How does a binder grip a surface that is rich in acidic side chains, yet also exposes leucines and bare backbone? Charged and polar groups give up water when they are buried, so they need partners, while nonpolar patches need a close fit. This site belongs to a BppU N-terminal domain-containing protein from Streptosporangiaceae, and the binder is a nanobody. All structures and outcomes here come from computation, and none is confirmed by experiment.

Target sequence: MAQLLKLRLIEGNDDTVELAITRNGAAVPLADADIELLLKTTEYQTDDDAVLLSRDGGEITVTDADAGLAEATLDGSLITADLTWWRCDVIDAGARHTALYGDLEVTNV

Starting nanobody: EVQLVESGGGLVQAGGFLRLSCELRGSSSFNRAMAWFRQAPGKEREFVAGMIASTLYAEFVKGRFTISRDNAKSTVYLQMSSLKPEDTAIYFCARRRTVLITEDESLYPYWGRGTQVTVSS

This is the structural model for those sequences.
Amino acid sequence: MAQLLKLRLIEGNDDTVELAITRNGAAVPLADADIELLLKTTEYQTDDDAVLLSRDGGEITVTDADAGLAEATLDGSLITADLTWWRCDVIDAGARHTALYGDLEVTNV
Amino acid sequence: EVQLVESGGGLVQAGGFLRLSCELRGSSSFNRAMAWFRQAPGKEREFVAGMIASTLYAEFVKGRFTISRDNAKSTVYLQMSSLKPEDTAIYFCARRRTVLITEDESLYPYWGRGTQVTVSS
Repeated sequence: MAQLLKLRLIEGNDDTVELAITRNGAAVPLADADIELLLKTTEYQTDDDAVLLSRDGGEITVTDADAGLAEATLDGSLITADLTWWRCDVIDAGARHTALYGDLEVTNV
Repeated sequence: EVQLVESGGGLVQAGGFLRLSCELRGSSSFNRAMAWFRQAPGKEREFVAGMIASTLYAEFVKGRFTISRDNAKSTVYLQMSSLKPEDTAIYFCARRRTVLITEDESLYPYWGRGTQVTVSS
């Protein structure tokens, strides 16, 4: 079951987003998984138009595979105040499962 | 269905300039890394320049080439100046599925057909 979680970022700031991936309260092992992080202007924006980071792409590093922990490195130029939605998927053995999703609040300070 | 359509290649004298264009079709935004690669006869394809919001240049083109974009036209440009005969190559536009600019061509799933640039002495 995917976890609903609000993510807060600051517009224009380089940032590292820490991802704790669990399923039914237990950590999801990440040793062989790809991880995708999507940032969207709305929930309805197509994935092809979203800001997309992945482990296989080099943007996401698994920091503790047994604990389900990863970090996504975000260039601040990609963090804009029109982003309102986010999703994190885990792809393992060809199967895609959404782990985290929710409102994205980007503040212009 | 992402498509990349290059244009603007041609024959130019050494010291001259060209602007290459790459139109992005099938997406409404530049939320993924875009890059130019080139391949000279008998050589492996090599990275030239890449862009998302920030830019990255190969050392052999710094100060001579500029990558830029026009979001309203869904187009990425490579402005080439001070051209040399060694810049003669087929120039390819490429796009990643993700945001990181990389020189590793194997990480680009989308490619245009290329446009020929020929720099004469």

Residues are numbered sequentially along each chain, not by an antibody scheme. The nanobody's CDR1 loop meets target residues 47 to 52, CDR2 lies near target Asp75, Ser77 and Leu78, and CDR3 follows the strand at target Leu52 toward Glu59. Mutations are always in the nanobody, and each variant is compared with the parent sequence, the best design up to that point.

Problem: What do Asn31Pro in CDR1 and Leu100His in CDR3 do together?

Solution: The variant underperforms in silico. In the parent, Asn31 hydrogen-bonds to the backbone of target Asp49, and Leu100 rests on target Gly58 and Glu59. Proline cannot donate a hydrogen bond, which may matter, but the variant has no reliable modelled position to inspect.

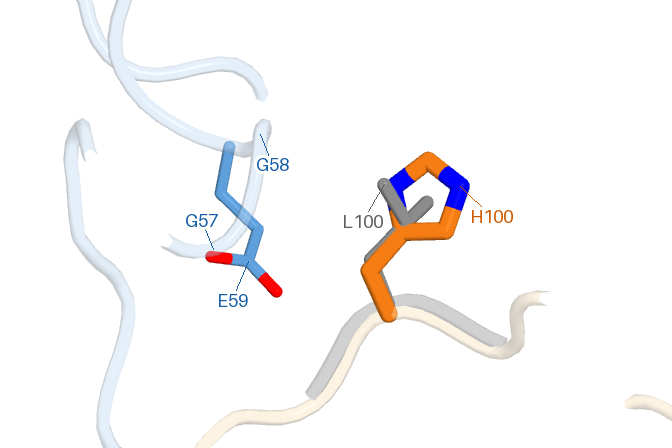
Leu100His beside target Gly57, Gly58 and Glu59, with the old side chain gray, the new one orange and the target blue. Here and below, any dashes link polar atoms that lie close in one sampled model; only those that persist from model to model count as bonds in the text.

Problem: How do Arg32Lys in CDR1 and Arg96Lys in CDR3, which both conserve charge, fare?

Solution: They bring a predicted gain and enter the parent sequence. Lys96 preserves the salt bridge to target Glu59 and the hydrogen bond to the Gly57 backbone. Arg32 reaches the backbone of target Asp47, Asp48 and Ala50, whereas Lys32 holds only Ala50 in this model, and binder Ser27 releases target Asp49. These thinner contacts do not explain the gain.

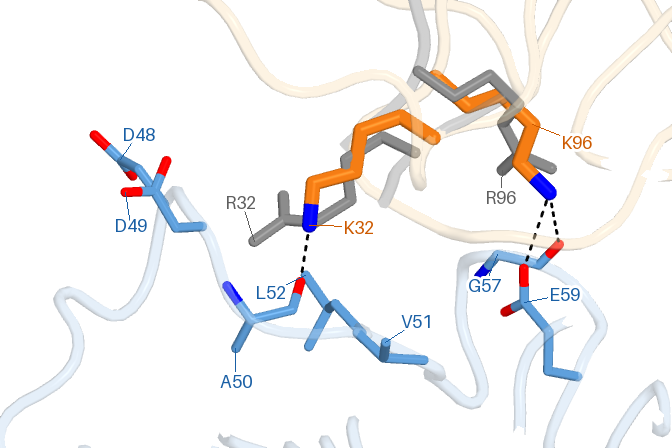
Arg32Lys and Arg96Lys, with target Asp48 to Leu52, Gly57 and Glu59.

Problem: What follows from adding bulk with Ala53Val in CDR2 and trimming it with Thr98Ser in CDR3?

Solution: The calculation favors the pair, and both are carried forward. Valine settles against target Ser77, which alanine only grazes. Ser98 packs less widely than threonine but keeps its contact with target Leu52 and its hydrogen bond to Glu59. The hydroxyl thus seems more useful than the methyl, although either mutation could supply the gain.

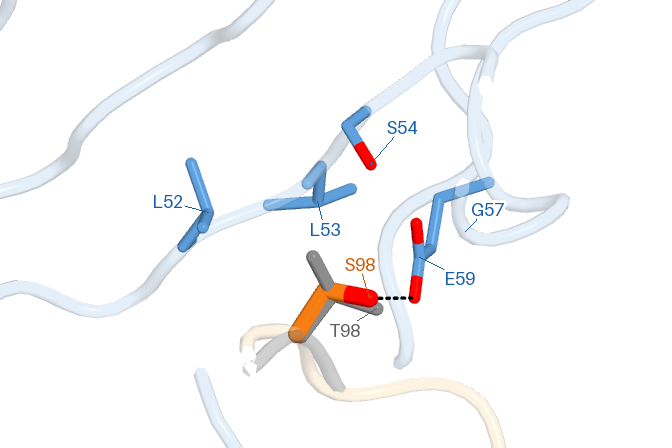
Thr98Ser near target Leu52, Leu53 and Glu59.

Problem: How does CDR1 respond to Asn31Met and Lys32Tyr?

Solution: They are expected to reduce affinity. In the current parent, Asn31 and Lys32 hydrogen-bond to the target backbone from Asp48 to Ala50. Met31 merely leans on target Val51, and Tyr32 finds no lasting partner. Binder Arg97 picks up backbone bonds to target Asp47 and Asp48, apparently too little to compensate.

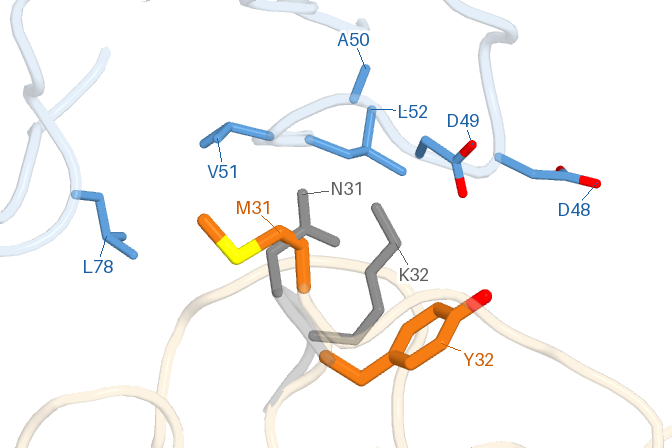
Asn31Met and Lys32Tyr, with target Asp48 to Leu52 and Leu78.

Problem: What is the effect of Lys96Asn with Leu100Met in CDR3?

Solution: The predicted loss is large, and the binder cannot be placed reliably. Asparagine is too short and lacks the charge to reproduce the salt bridge from Lys96 to target Glu59. That is a plausible cause, though replacing the leucine on target Gly58 may contribute.

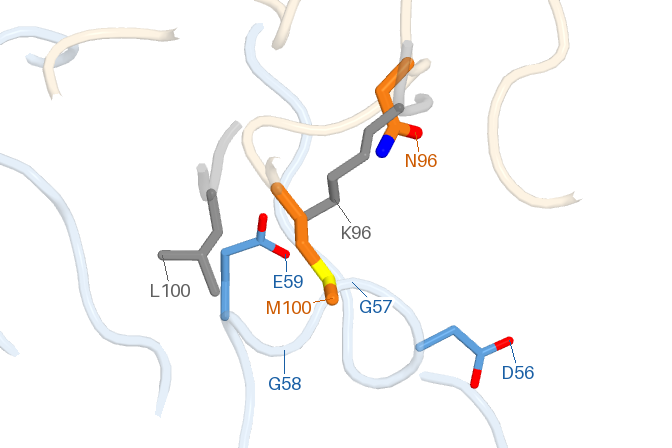
Lys96Asn and Leu100Met beside target Asp56 to Glu59.

Problem: What happens when adjacent CDR3 residues undergo Val99Pro and Leu100Tyr?

Solution: The variant is strongly disfavored by the calculation and has no dependable binding geometry. The main chain of Val99 bonds to the backbone of target Leu52 and to Glu59. Proline removes the backbone NH and restricts the loop, probably upsetting this arrangement, while tyrosine adds bulk next door.

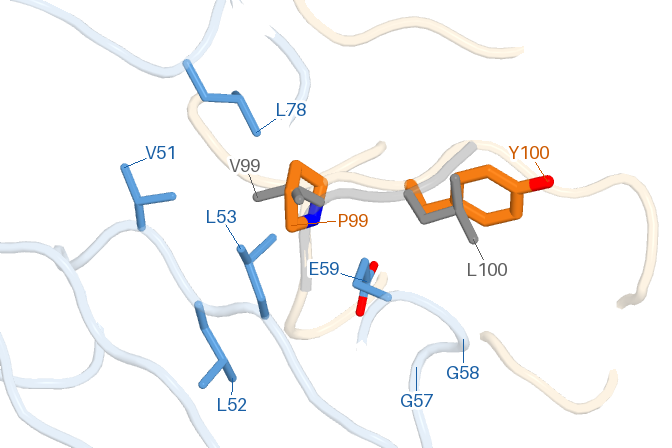
Val99Pro and Leu100Tyr, with target Val51 to Leu53, Gly57 to Glu59 and Leu78.

Problem: How does the interface take Ile52Phe in CDR2 and Leu107Lys in CDR3?

Solution: The combination underperforms in silico. Phenylalanine packs on target Leu78, as isoleucine does. Leu107 only skims the target loop, while Lys107 lies against target Asp56 and bonds to its backbone. The added contact yields no net benefit, for reasons the contacts leave unclear.

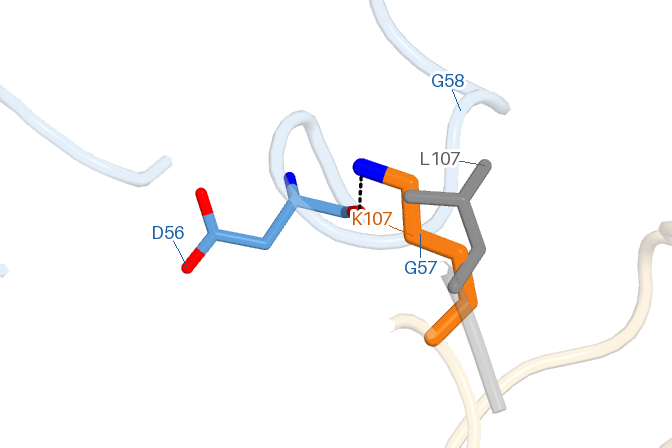
Leu107Lys near target Asp56, Gly57 and Gly58.

Problem: What comes of introducing rings through Val53His and Ser98Tyr?

Solution: A large predicted loss follows, with no trustworthy arrangement of the complex. Val53 normally touches target Ser77, and Ser98 sits between target Leu52 and Glu59. Tyrosine may not fit there, and its hydroxyl lies much farther from the backbone than serine's. Histidine's share is unknown.

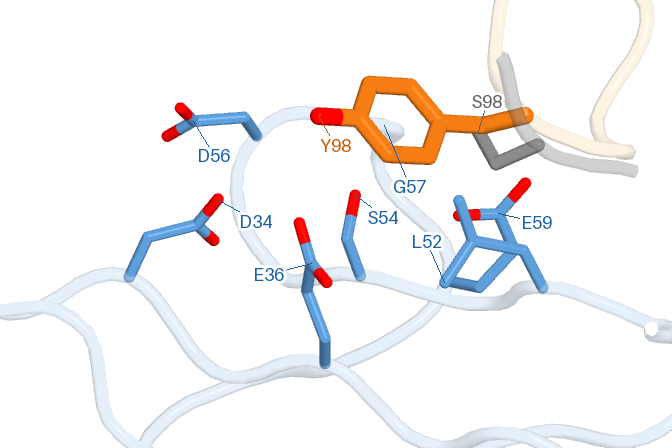
Ser98Tyr with target Glu36, Leu52, Ser54 and Glu59.

Problem: What do the polar replacements Ser54His in CDR2 and Ser98Asn in CDR3 achieve?

Solution: They are expected to reduce affinity sharply. His54 retains serine's hydrogen bond to target Asp75. Asn98 still packs on target Leu52, but its hydrogen bond moves from target Glu59 to target Ser54, and binder Lys96 stops packing on target Gly57. The longer amide may disturb the seating of CDR3.

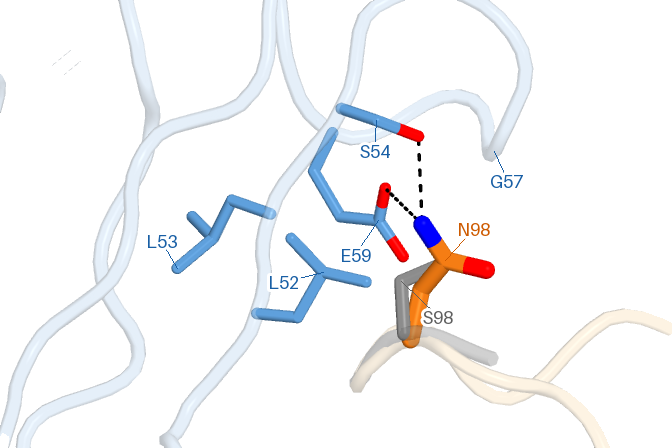
Ser98Asn near target Leu52, Ser54, Gly57 and Glu59.

Problem: And if Ser98Asn is paired with Ser54Lys?

Solution: This variant also falls far below the parent in silico. Lys54 forms a salt bridge with target Asp75, yet Asn98 again gives up the hydrogen bond to target Glu59, and Lys96 again loses its packing on target Gly57. The repetition points to Asn98, although it is never tested alone.

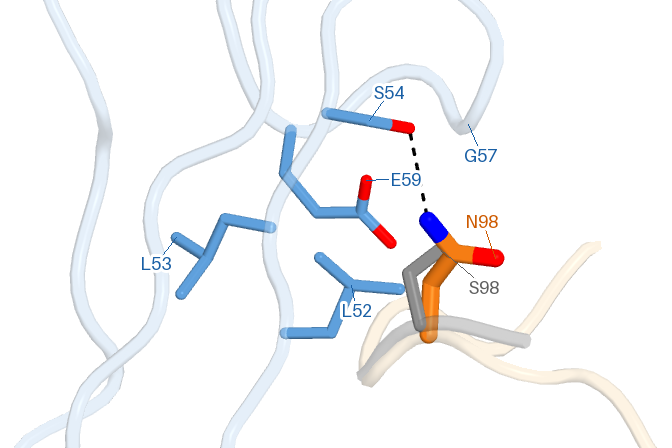
Ser98Asn beside target Leu52 to Ser54, Gly57 and Glu59.

Problem: How do Lys32Asn and Val53Tyr compare with the parent?

Solution: The calculation disfavors them. Asn32 fails to keep lysine's bonds to the backbone of target Asp48 and Ala50, and neighboring Asn31 also loses its bond to Ala50. Tyr53 packs on target Leu78 in place of Ser77. As with tyrosine earlier, a neutral residue at 32 disengages, suggesting a need for a long, basic side chain.

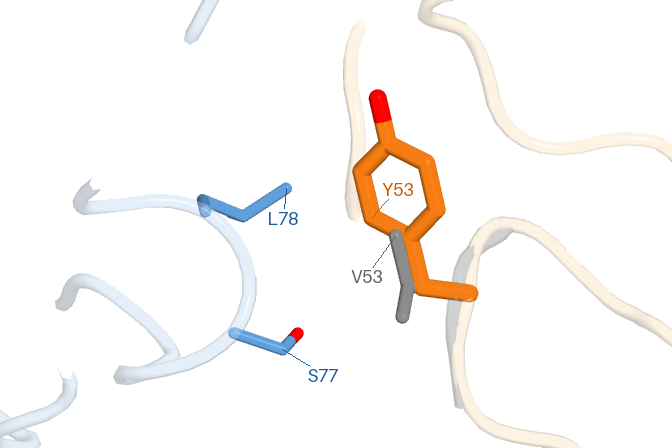
Val53Tyr beside target Ser77 and Leu78.

Problem: What results from making CDR3 more polar with Leu100Gln and Leu107Glu?

Solution: The predicted loss is large, and the binder's placement becomes uncertain. Glutamine replaces the leucine lying on target Gly58 and Glu59. Glutamate puts a negative charge where Leu107 brushes target Asp56, so repulsion is a reasonable but unproven explanation.

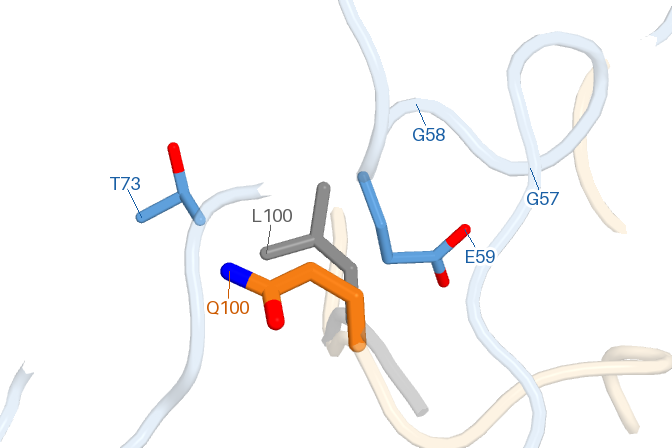
Leu100Gln, overlaid on the parent's pose, with target Gly57 to Glu59 and Thr73.

Problem: What do Ser28Asp in CDR1 and Ile52Val in CDR2 change?

Solution: Predicted affinity is essentially unchanged, and the parent sequence stays. Ser28 only grazes target Asp49, and Asp28 makes no persistent contact. The shorter Val52 almost loses touch with target Leu78. Neither binder position appears to bear much load.

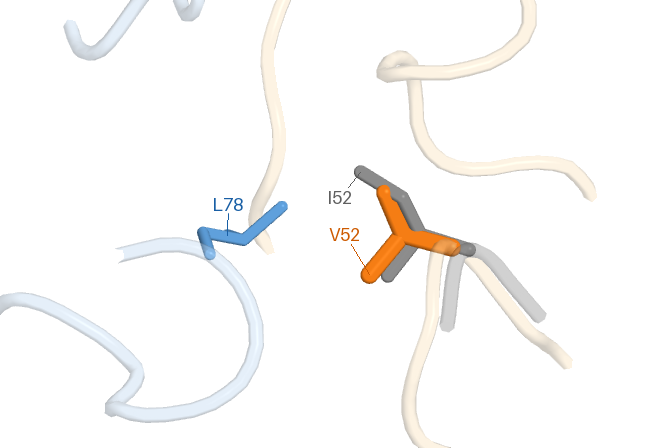
Ile52Val beside target Leu78.

Problem: What is the outcome of Ser54Thr with Ser98His?

Solution: The pair is strongly disfavored by the calculation, and no clear binding mode emerges. Threonine keeps a hydroxyl that could serve target Asp75, while histidine removes the one that bonds to target Glu59. Like tyrosine and asparagine, it may be too large for position 98.

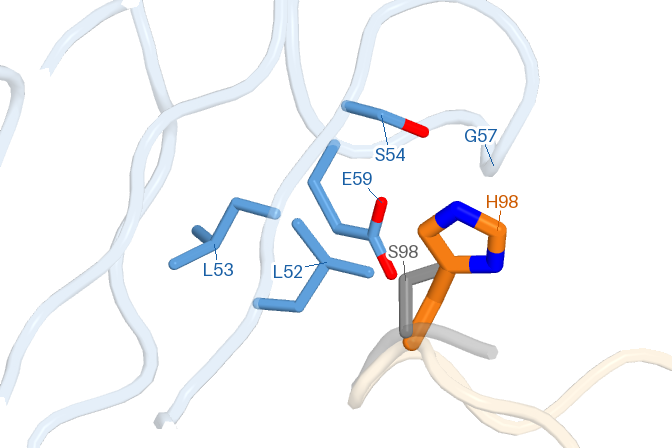
Ser98His near target Leu52, Ser54 and Glu59.

Problem: How does CDR3 fare with Arg97Met and Leu100His?

Solution: It underperforms by a wide margin in silico. Methionine abolishes the salt bridge from Arg97 to target Glu36 and makes only glancing contact with target Asp48 and Leu52. His100 keeps leucine's packing and its backbone bond to target Glu59, making the missing charge the likelier cause.

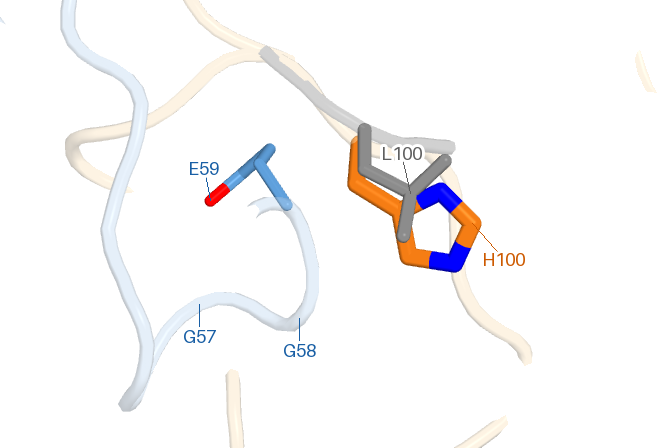
Leu100His with target Gly57, Gly58 and Glu59.

Problem: What do Ser29Val in CDR1 and Leu100Glu in CDR3 bring?

Solution: They bring a predicted loss. Glu100 keeps the backbone bond to target Glu59 but places a like charge beside it, which probably costs energy. Val29 loses serine's faint contact with target Asp48 and Asp49. CDR1 also rearranges, gaining a salt bridge from Lys32 to target Asp48 while shedding its bonds to the Ala50 backbone.

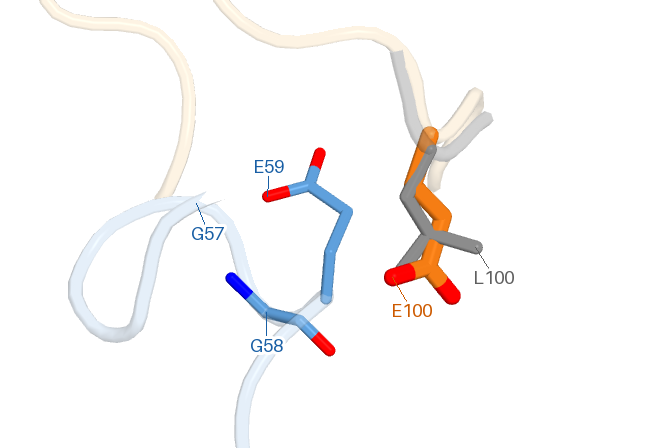
Leu100Glu next to target Gly57, Gly58 and Glu59.

Problem: What is the effect of the aromatic pair Leu100Phe and Leu107Phe?

Solution: It is expected to reduce affinity. Phe100 reproduces leucine's contacts, and Phe107 packs more fully on target Asp56, Gly57 and Gly58. The contacts show no obvious defect, though this polar loop may offer rings little reward.

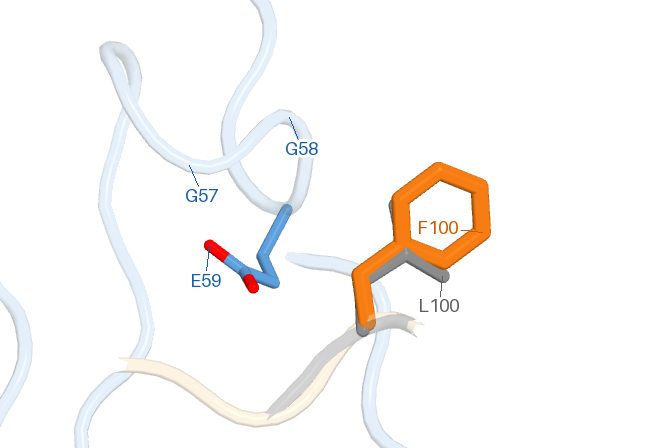
Leu100Phe near target Gly57, Gly58 and Glu59.

Problem: What happens with Asn31Glu in CDR1 and Arg97Leu in CDR3?

Solution: The predicted loss is large. Glu31 cannot donate asparagine's hydrogen bonds to the backbone of target Asp49 and Ala50, and it disengages. Leu97 just reaches target Leu52 and forfeits the salt bridge to Glu36. Both mutations make the binder more negative against an acidic surface, and both may contribute.

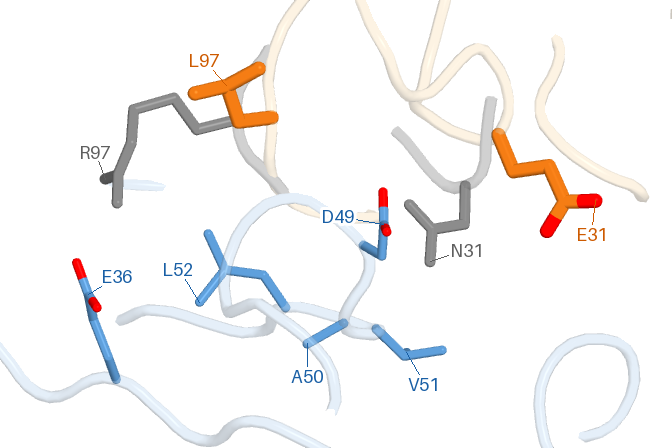
Asn31Glu and Arg97Leu, with target Glu36 and Asp49 to Leu52.

Problem: What follows from shrinking two nonpolar residues through Ile52Ser and Leu100Ser?

Solution: The variant outperforms the parent in silico, and both mutations are kept. Ser100 preserves the backbone bond to target Glu59 and adds a side-chain hydrogen bond to it, plausibly a better match than leucine. Ser52 leaves target Leu78, but binder Val53 shifts there from Ser77. Binder Val99 trades packing on target Glu59 for Val51, and Ser27 bonds to target Asp48. The individual contributions remain unresolved.

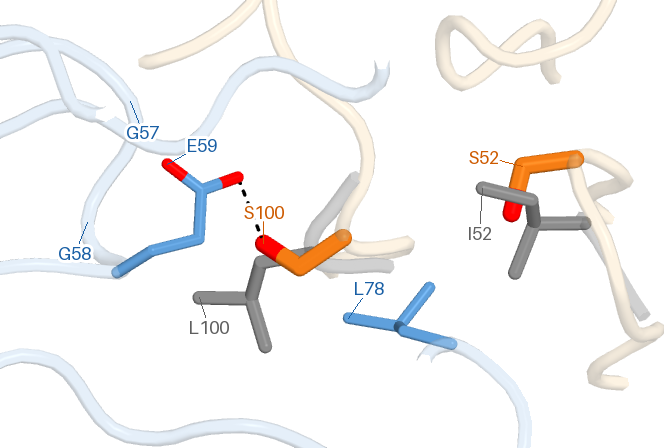
Leu100Ser and Ile52Ser, with target Gly57 to Glu59 and Leu78.

This last variant is the best overall, with a confidently modelled interface and a large predicted gain over the start. It carries Arg32Lys, Ile52Ser, Ala53Val, Arg96Lys, Thr98Ser and Leu100Ser.

Final nanobody: EVQLVESGGGLVQAGGFLRLSCELRGSSSFNKAMAWFRQAPGKEREFVAGMSVSTLYAEFVKGRFTISRDNAKSTVYLQMSSLKPEDTAIYFCARKRSVSITEDESLYPYWGRGTQVTVSS

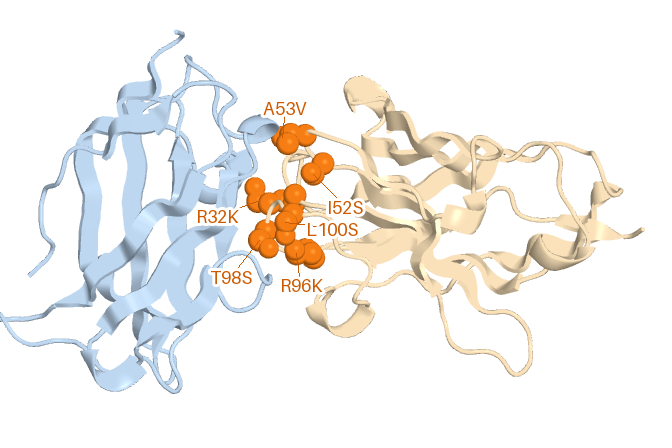
The final complex, with the target pale blue, the binder pale orange and the side chains that differ from the start as orange spheres.

The predictions favor a binder anchored by CDR3, with lysine at 96 pairing with target Glu59 and arginine at 97 pairing with target Glu36. Serines at 98 and 100 offer small hydroxyl side chains to that same Glu59, while Val99 bonds main chain to main chain with target Leu52. In CDR1, the favored donors are Asn31 and Lys32, facing the target backbone from Asp48 to Ala50. Modest nonpolar packing by binder Val53 and Val99 covers target Leu78, and binder position 52 can be small.

Because the mutations come in pairs, the cautions are inferences. The calculations argue against removing the positive charges at 32, 96 or 97, replacing Asn31, putting larger residues such as asparagine or rings at 98, and placing proline at 99. They also discourage acidic side chains at 31, 100 or 107, and give no support to adding aromatic bulk simply to gain contact.